# Editing an antibody Fv against a heavy-metal-associated domain

The target was a bacterial heavy-metal-associated domain-containing protein.

Target sequence (residues written without a prefix): METTQLKITGMSCDVCVQHVTKALQNVPGVQQVQVNLQAGTATVQHEGAQPQAMTEAVDEEGYEAQVT

Starting Fv (heavy chain H: and light chain L:, each numbered sequentially): VH: EVQLVESGGGLVQPGGSLRLSCAASGFTLRAKRMNWVRQAPGKGLEWVGEILNIYKGGTTHYAESVKGRFTISRDDSKNSLYLQMNSLKTEDTAVYYCARIARERGKIENSDRRLEPWGQGTTVTVSS VL: DIVMTQTPLSLSVTPGQPASISCKSSQSLYEHDGSNDLNWVLQKPGQSPQRLIYEASNRFSGVPDRFSGSGSGTDFTLKISRVEAEDVGVYYCMQELELITFGQGTKLEIK

Here is the predicted structure of the unmutated complex.
Amino acid sequence: METTQLKITGMSCDVCVQHVTKALQNVPGVQQVQVNLQAGTATVQHEGAQPQAMTEAVDEEGYEAQVT
Amino acid sequence: EVQLVESGGGLVQPGGSLRLSCAASGFTLRAKRMNWVRQAPGKGLEWVGEILNIYKGGTTHYAESVKGRFTISRDDSKNSLYLQMNSLKTEDTAVYYCARIARERGKIENSDRRLEPWGQGTTVTVSS
Amino acid sequence: DIVMTQTPLSLSVTPGQPASISCKSSQSLYEHDGSNDLNWVLQKPGQSPQRLIYEASNRFSGVPDRFSGSGSGTDFTLKISRVEAEDVGVYYCMQELELITFGQGTKLEIK
């Protein structure tokens, strides 16, 4: 079990959190996702998921994501 | 450089079929929502349909005017997008573009600009 | 389907004068986050379309500041403060709240 932290720009509300959470949950290997709206971060617990796939999935929802 | 190139247009009779291709270079299609847009001679732009990224199951959606006749698909090994057009009508005569229309939300500062290539278009003429 | 209606459909403007294009949607374009999923697109003669404005009022990088978008809900406006020769082409509003639909287009010409 590995953990990846993401900095996410562009989230402003609970609907944004839902968009980001679902996008990350659909990445192969992702097990659990916690999104912190106020901090603009996501914590992703996974088994062999690719960090690039996480940032791509969030990017396609219209936000910006960066591995920290 | 990021580029989309359409091909496969031509002359076809009403009721016929045609398959358009869209080859992408400089980015990977599988992770991207992609669109087909058409423009009839002397007319405005009309959205034809989309294919969602692989994380959304590659789901397709279509304009009512083409639903049931057109099918969008993707071949990841060739980094290519396709539009299968069946039961063609004269009103389908148009230039067809494949396009990356990225969704933008919130503020995106100091990031790489989202790339928004459209192809040059390929012409489909449906005529007797 | 969300129907987008543009006015005027054709516009002839003296260089240096302002231009204004209206776009109305058949239903509200608000997302739950308070944004509007309304875009403005320009197709210059002989070129593929390009987006100018997203979320009703935000310019894409490289778009001159003489272009401004405004409006919310169902009523949107694109303004060009001083039209230049390079601004000729067809302007479309485009919604992306529910799938994608374009307005009819507004042809801008220099007189």

All structures and binding effects here were computed rather than measured, and would need confirming by experiment.

## 1. H:Arg33Lys + H:Asp112Pro

H:Arg33, in CDR-H1, made a backbone hydrogen bond to Glu60, while H:Asp112, in CDR-H3, had no lasting contact with the target. When both edits were introduced, the predicted complex was tighter.

H:Lys33 kept the backbone bond, and H:Pro112 only grazed Glu64. H:Arg103 and H:Arg114 settled against Gly62, the latter also bonding to the Tyr63 backbone, while H:Tyr55 left Ala57. Proline may have steadied the loop or removed an unwelcome negative charge, but neither edit was tested alone. Both entered the parent sequence, the running best on which each new variant was built.

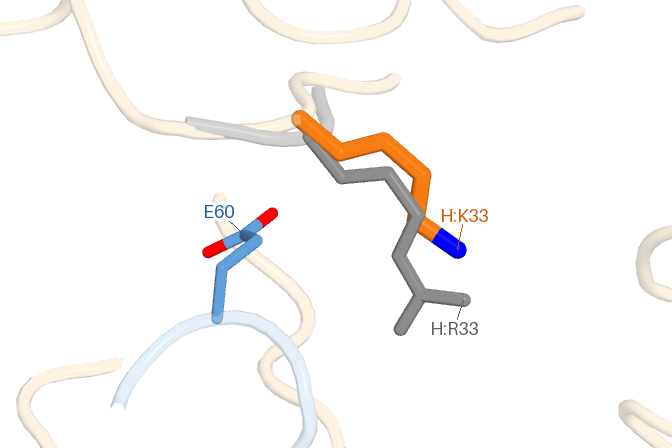
H:Arg33Lys beside Glu60, with the old side chain gray, the new one orange and the target blue. Each close-up shows one of several predicted models, with close polar atoms joined by dashes; the text counts only contacts that most of the models share.

## 2. H:Asn53Lys

H:Asn53, in CDR-H2, lightly touched Glu60. In the model, H:Asn53Lys likely made the Fv a far looser binder than the parent sequence.

No reliable bound arrangement emerged. Lysine near a glutamate might seem attractive, but the longer side chain may not have fitted against this helix. Asparagine stayed.

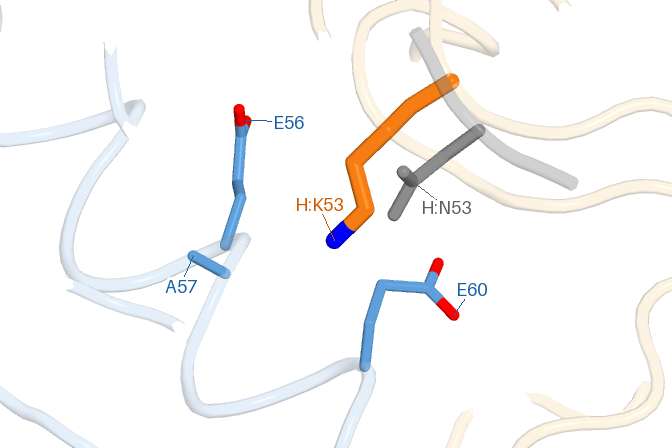
H:Asn53Lys with target residues Glu56, Ala57 and Glu60.

## 3. H:Arg30Ser + L:Asp33Thr

H:Arg30, in CDR-H1, formed a salt bridge with Glu56, and L:Asp33, in CDR-L1, brushed Cys13. This variant probably bound the target better, according to the prediction.

The Fv shifted on the target. H:Ser30 made no persistent contact, but L:Thr33 formed a backbone hydrogen bond to His19, and H:Lys32 gained salt bridges with Glu56 and Asp59. These gains seemingly outweighed the lost bridges from H:Lys56 to Glu61 and from H:Arg100 to Glu60. Both edits were carried forward, their separate contributions unresolved by this variant.

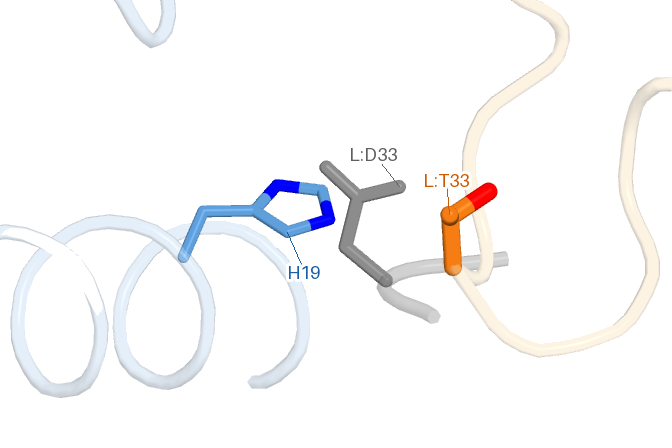
L:Asp33Thr near His19, with the old binder superimposed on the new pose.

## 4. H:Tyr55Arg + H:Arg100Gly

H:Tyr55, in CDR-H2, lay against helix residues Gln52, Ala53 and Glu56 and hydrogen-bonded to Gln52. H:Arg100, in CDR-H3, formed a salt bridge with Asp59. Modeled together, the edits appeared to impair binding severely.

H:Arg55 bonded to Gln50, touched Ala53 and paired with Glu56, but H:Lys32 lost its hold on that glutamate. H:Gly100 offered Asp59 nothing. The new salt bridge may merely have replaced an existing one, leaving the missing ring and the Asp59 bridge uncompensated. Neither edit was kept.

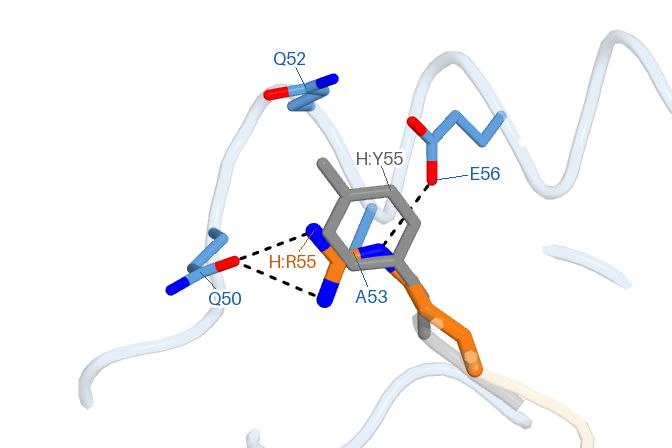
H:Tyr55Arg with Gln50, Gln52, Ala53 and Glu56.

## 5. H:Ser30Arg + H:Arg103Gly

H:Ser30 had no regular partner, whereas H:Arg103, in CDR-H3, rested on Glu61 and formed a salt bridge with it. Should the binder carry both edits, its affinity was expected to fall sharply.

The variant could not be placed on the target with confidence. Earlier designs had accommodated H:Arg30, so suspicion fell on H:Gly103, which removed a charge and could have loosened the loop, though that edit was not isolated. The parent sequence stood.

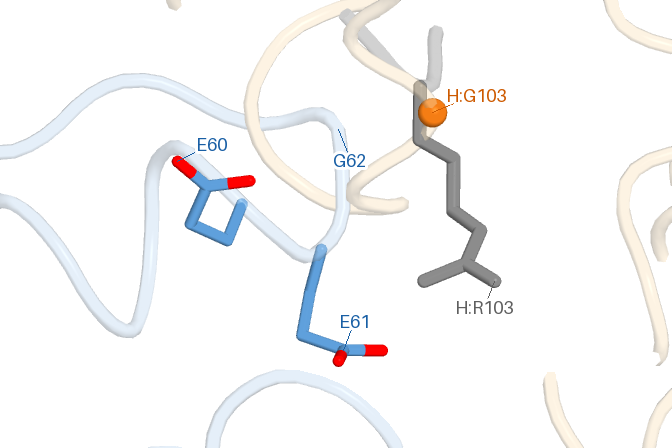
H:Arg103Gly near Glu60, Glu61 and Gly62, with the variant superimposed on the earlier design's pose.

## 6. H:Tyr55His + H:Lys107Asn

H:Tyr55 packed along the helix and bonded to Gln52, while H:Lys107, in CDR-H3, skimmed Gly10 and Ser12. When these edits were introduced, the computed complex was weaker.

H:His55 preserved the packing but not the hydrogen bond, and H:Lys32 stopped packing against Glu56. H:Asn107 gained a main-chain bond with Gly10. The shorter reach of histidine may have cost more than that bond returned, and the pair was dropped.

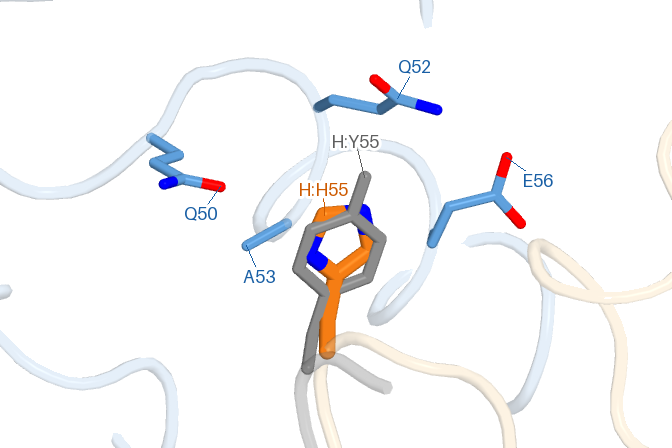
H:Tyr55His with Gln50, Gln52, Ala53 and Glu56.

## 7. H:Glu104Tyr

H:Glu104, in CDR-H3, made only glancing contact with Gly62. The H:Glu104Tyr variant probably bound better, as modeled.

Tyrosine itself hardly touched Gly62 either, and the gains lay elsewhere: H:Lys107 packed against Ser12, H:Ile108 against Tyr63, and L:Ser35 hydrogen-bonded to His19. Removing a carboxylate near an acidic surface plausibly eased repulsion and let the loop seat better. The edit joined the parent sequence.

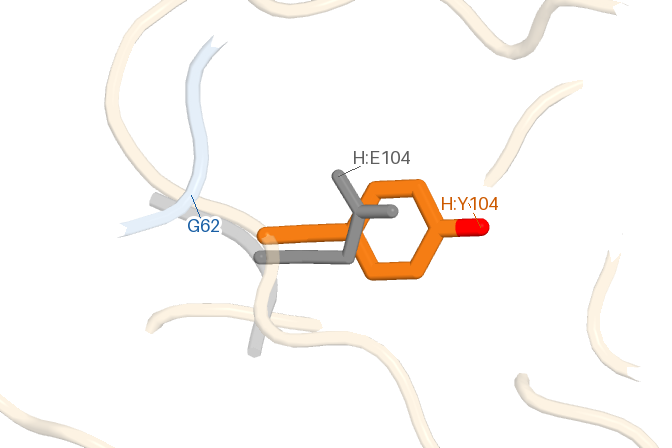
H:Glu104Tyr beside Gly62.

## 8. H:Arg105Ser + H:Arg114Gln

In CDR-H3, H:Arg105 packed against His19 and Tyr63, formed a salt bridge with Glu61, and hydrogen-bonded to His19 and the backbones of Glu61 and Gly62. H:Arg114 paired with Asp59, lay on Gly62 and bonded to the Asp59 and Tyr63 backbones. The edits were predicted to make the Fv a much looser binder than the parent sequence.

No dependable pose was found. Shorter, neutral side chains presumably could not supply arginine's combination of reach, charge and hydrogen-bond donors, although the blame could not be divided. Both arginines stayed.

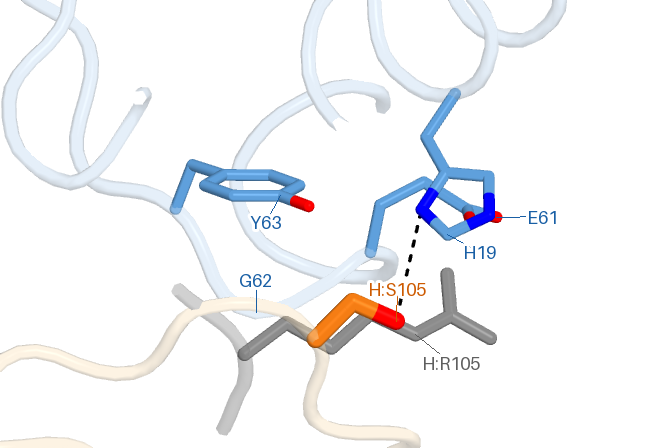
H:Arg105Ser with His19, Glu61, Gly62 and Tyr63.

## 9. L:Thr33Asp

L:Thr33 held His19 through a backbone hydrogen bond, and this edit restored the starting residue. The modeled reversal appeared to impair binding greatly.

L:Asp33 lay against Val15 instead, L:Ser35 lost its bond to His19, and H:Ile108 left Gly10. A carboxylate suits a hydrophobic valine poorly and may have disturbed the seating of CDR-L1. Threonine was retained, and this single edit suggested that it had contributed to the gain in variant 3.

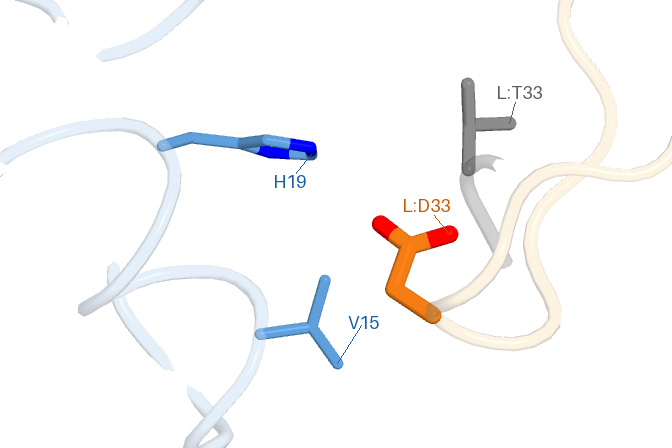
L:Thr33Asp near Val15 and His19, with the old binder overlaid on the new pose.

## 10. H:Lys56Tyr + H:Lys107Glu

H:Lys56, in CDR-H2, formed a salt bridge with Glu60. H:Lys107 touched Ser12 and shared a main-chain hydrogen bond with Gly10. Should the binder carry this pair, its affinity was predicted to drop steeply.

H:Tyr56 rested on Ala57, and H:Arg100 took up Glu60. H:Glu107 still touched Ser12 but lost Gly10, while H:Ile108 came away from Thr9 and Gly10. Both edits made the binder less positive, which probably disfavored this acidic target. Neither was adopted.

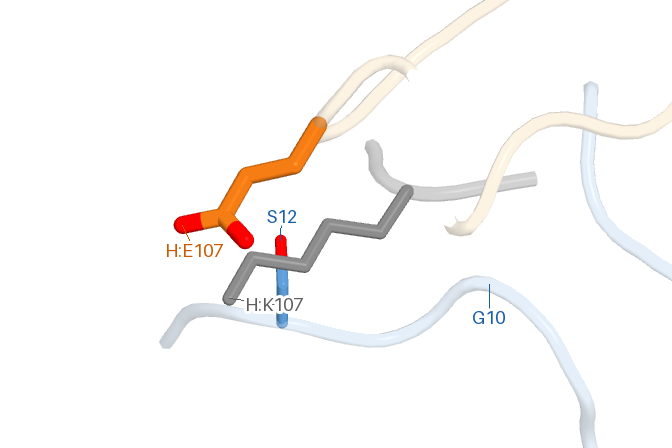
H:Lys107Glu beside Gly10 and Ser12.

## 11. H:Arg103His + H:Arg113Ser

H:Arg103 bonded to the Glu60 backbone and lay across Glu61 and Gly62. H:Arg113, also in CDR-H3, formed a salt bridge with the strand residue Glu64. When both were replaced, the predicted complex was far weaker.

H:His103 scarcely reached Glu60 and Gly62, and H:Ser113 hydrogen-bonded to Asp59 instead of pairing with Glu64. New salt bridges from H:Lys56 and H:Arg100 apparently could not make up for losing these long, charged side chains. The parent sequence was unchanged.

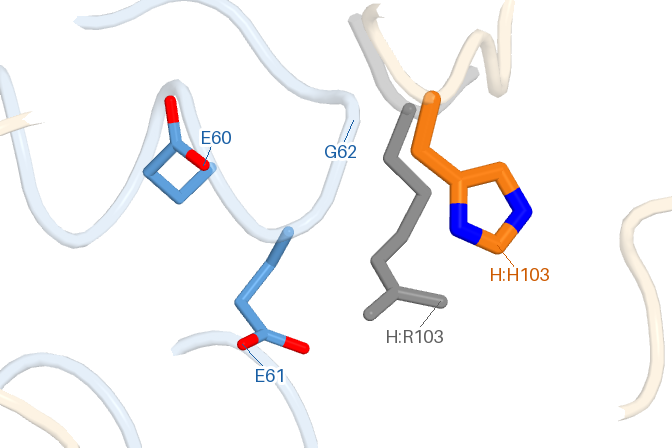
H:Arg103His with Glu60, Glu61 and Gly62.

## 12. H:Gly106Tyr + H:Arg113Asn

H:Gly106, in CDR-H3, lightly touched Gly10, Ser12, Cys16 and Tyr63, while H:Arg113 paired with Glu64. By the calculation, these edits likely made the Fv a far looser binder than the parent sequence.

H:Tyr106 packed against Gly10, Gly62, Tyr63 and Glu64, yet H:Asn113 had no stable partner, and H:Arg103 and H:Lys107 lost their bonds to the target backbone. The bulky ring may have displaced its neighbors, or the missing salt bridge may have mattered more. Both edits were discarded.

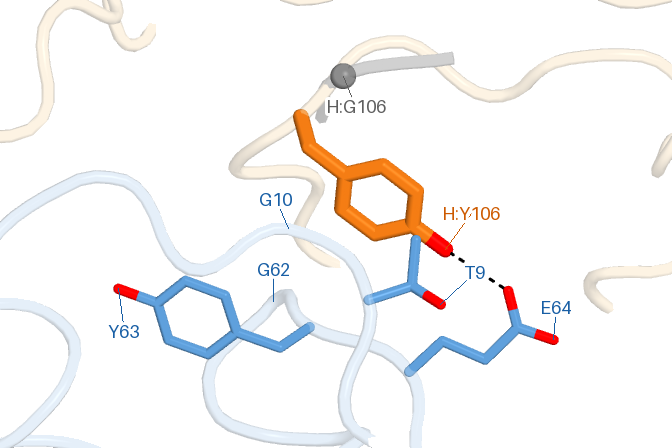
H:Gly106Tyr among Thr9, Gly10, Gly62, Tyr63 and Glu64, with the old binder overlaid on the new pose.

## 13. H:Tyr55Leu + H:Arg105Gln

H:Tyr55 covered Gln50, Gln52, Ala53 and Glu56, and H:Arg105 engaged His19, Glu61, Gly62 and Tyr63. This variant probably bound much worse, judging from the prediction.

Its placement was too uncertain for contacts to be read. Leucine lacks tyrosine's ring and hydroxyl, and glutamine lacks arginine's charge, so either change could have been responsible. Neither went forward.

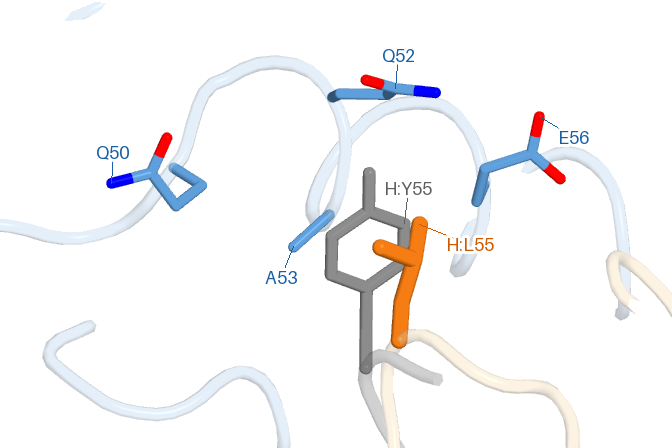
H:Tyr55Leu with Gln50, Gln52, Ala53 and Glu56.

## 14. L:Ser35Lys

L:Ser35, in CDR-L1, hydrogen-bonded to His19. What was modeled here was a lysine in its place, and it appeared to impair binding.

L:Lys35 lost that bond and merely brushed Ser12. The pose moved, giving H:Lys56 and H:Arg100 new salt bridges but separating H:Lys32 from Glu56 and Asp59. A short polar side chain seemed to suit this site better than extra positive charge, and serine remained.

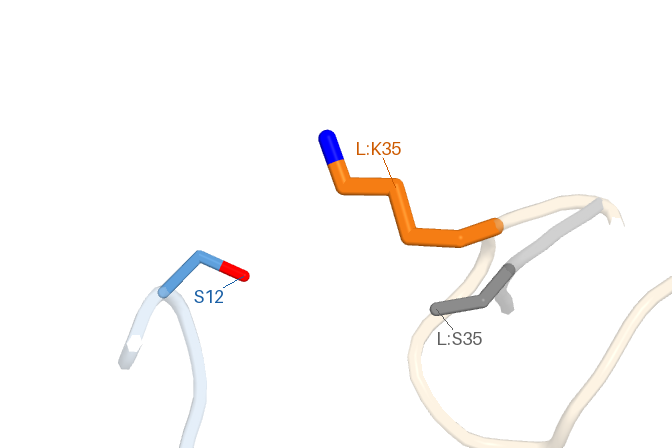
L:Ser35Lys near Ser12, with the old binder superimposed on the new pose.

## 15. H:Asn53Gln

H:Asn53 by now hydrogen-bonded to Glu60. Should the binder carry glutamine there, its affinity was expected to fall.

H:Gln53 kept the bond, but H:Tyr55 traded packing against Gln50 and Gln52 for Ala57, and H:Ile108 left Gly10. The extra methylene may have nudged the interface out of register, consistent with the poor result for the longer lysine in variant 2. Asparagine was kept.

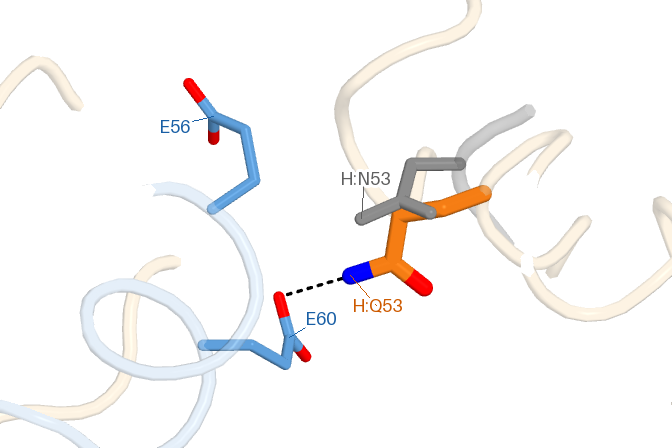
H:Asn53Gln beside Glu56 and Glu60.

## 16. H:Arg105Lys

H:Arg105 linked His19 to the stretch from Glu61 to Tyr63. When lysine was introduced, the computed complex was much weaker.

H:Lys105 retained only the packing against Tyr63. Since the charge was unchanged, the position seemed to depend on the flat guanidinium group, which can donate hydrogen bonds in several directions. The edit was rejected.

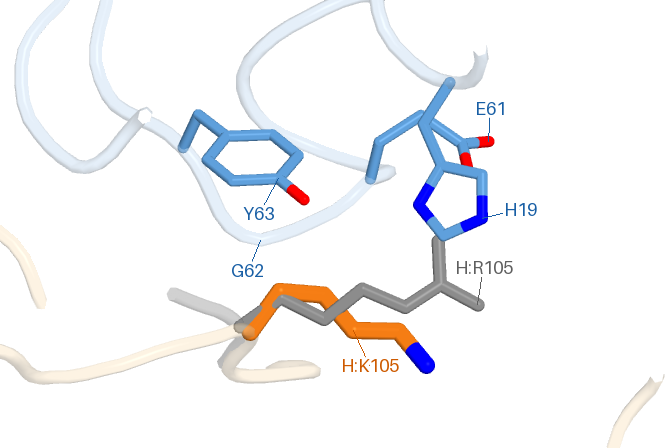
H:Arg105Lys with His19, Glu61, Gly62 and Tyr63.

## The final design and what the target wanted

Variant 7 was the best overall and was predicted to bind far better than the starting Fv. It carried H:Arg30Ser + H:Arg33Lys + H:Glu104Tyr + H:Asp112Pro + L:Asp33Thr, and its interface was modeled with confidence.

Final sequence: VH: EVQLVESGGGLVQPGGSLRLSCAASGFTLSAKKMNWVRQAPGKGLEWVGEILNIYKGGTTHYAESVKGRFTISRDDSKNSLYLQMNSLKTEDTAVYYCARIARYRGKIENSPRRLEPWGQGTTVTVSS VL: DIVMTQTPLSLSVTPGQPASISCKSSQSLYEHTGSNDLNWVLQKPGQSPQRLIYEASNRFSGVPDRFSGSGSGTDFTLKISRVEAEDVGVYYCMQELELITFGQGTKLEIK

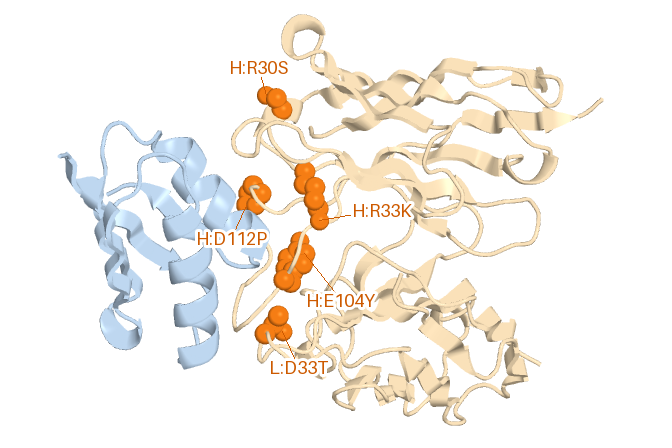
The final complex, with the target pale blue, the binder pale orange and the side chains that differ from the start as orange spheres.

The predictions favored well-placed positive side chains along the target's acidic stretch from Glu56 to Glu64. H:Arg105 was the clearest requirement, since even lysine could not replace it. Around it, H:Lys32 paired with Glu56 and Asp59, H:Lys56 with Glu60, H:Arg100 and H:Arg114 with Asp59, and H:Arg113 with Glu64, while H:Arg103 held the Glu60 backbone. Support for these was less direct, coming from contacts and paired edits.

The models also favored tyrosine at H:55 against the helix, and H:Gly106, H:Lys107 and H:Ile108 beside the Gly10 loop, though none was tested alone. Single edits supported compact polar residues at H:Asn53, facing Glu60, and at L:Thr33 and L:Ser35, facing His19.

The predictions argued against acidic residues at H:104 and L:33, longer side chains at H:53 and L:35 even when positively charged, and giving up the CDR-H3 arginines that met the target.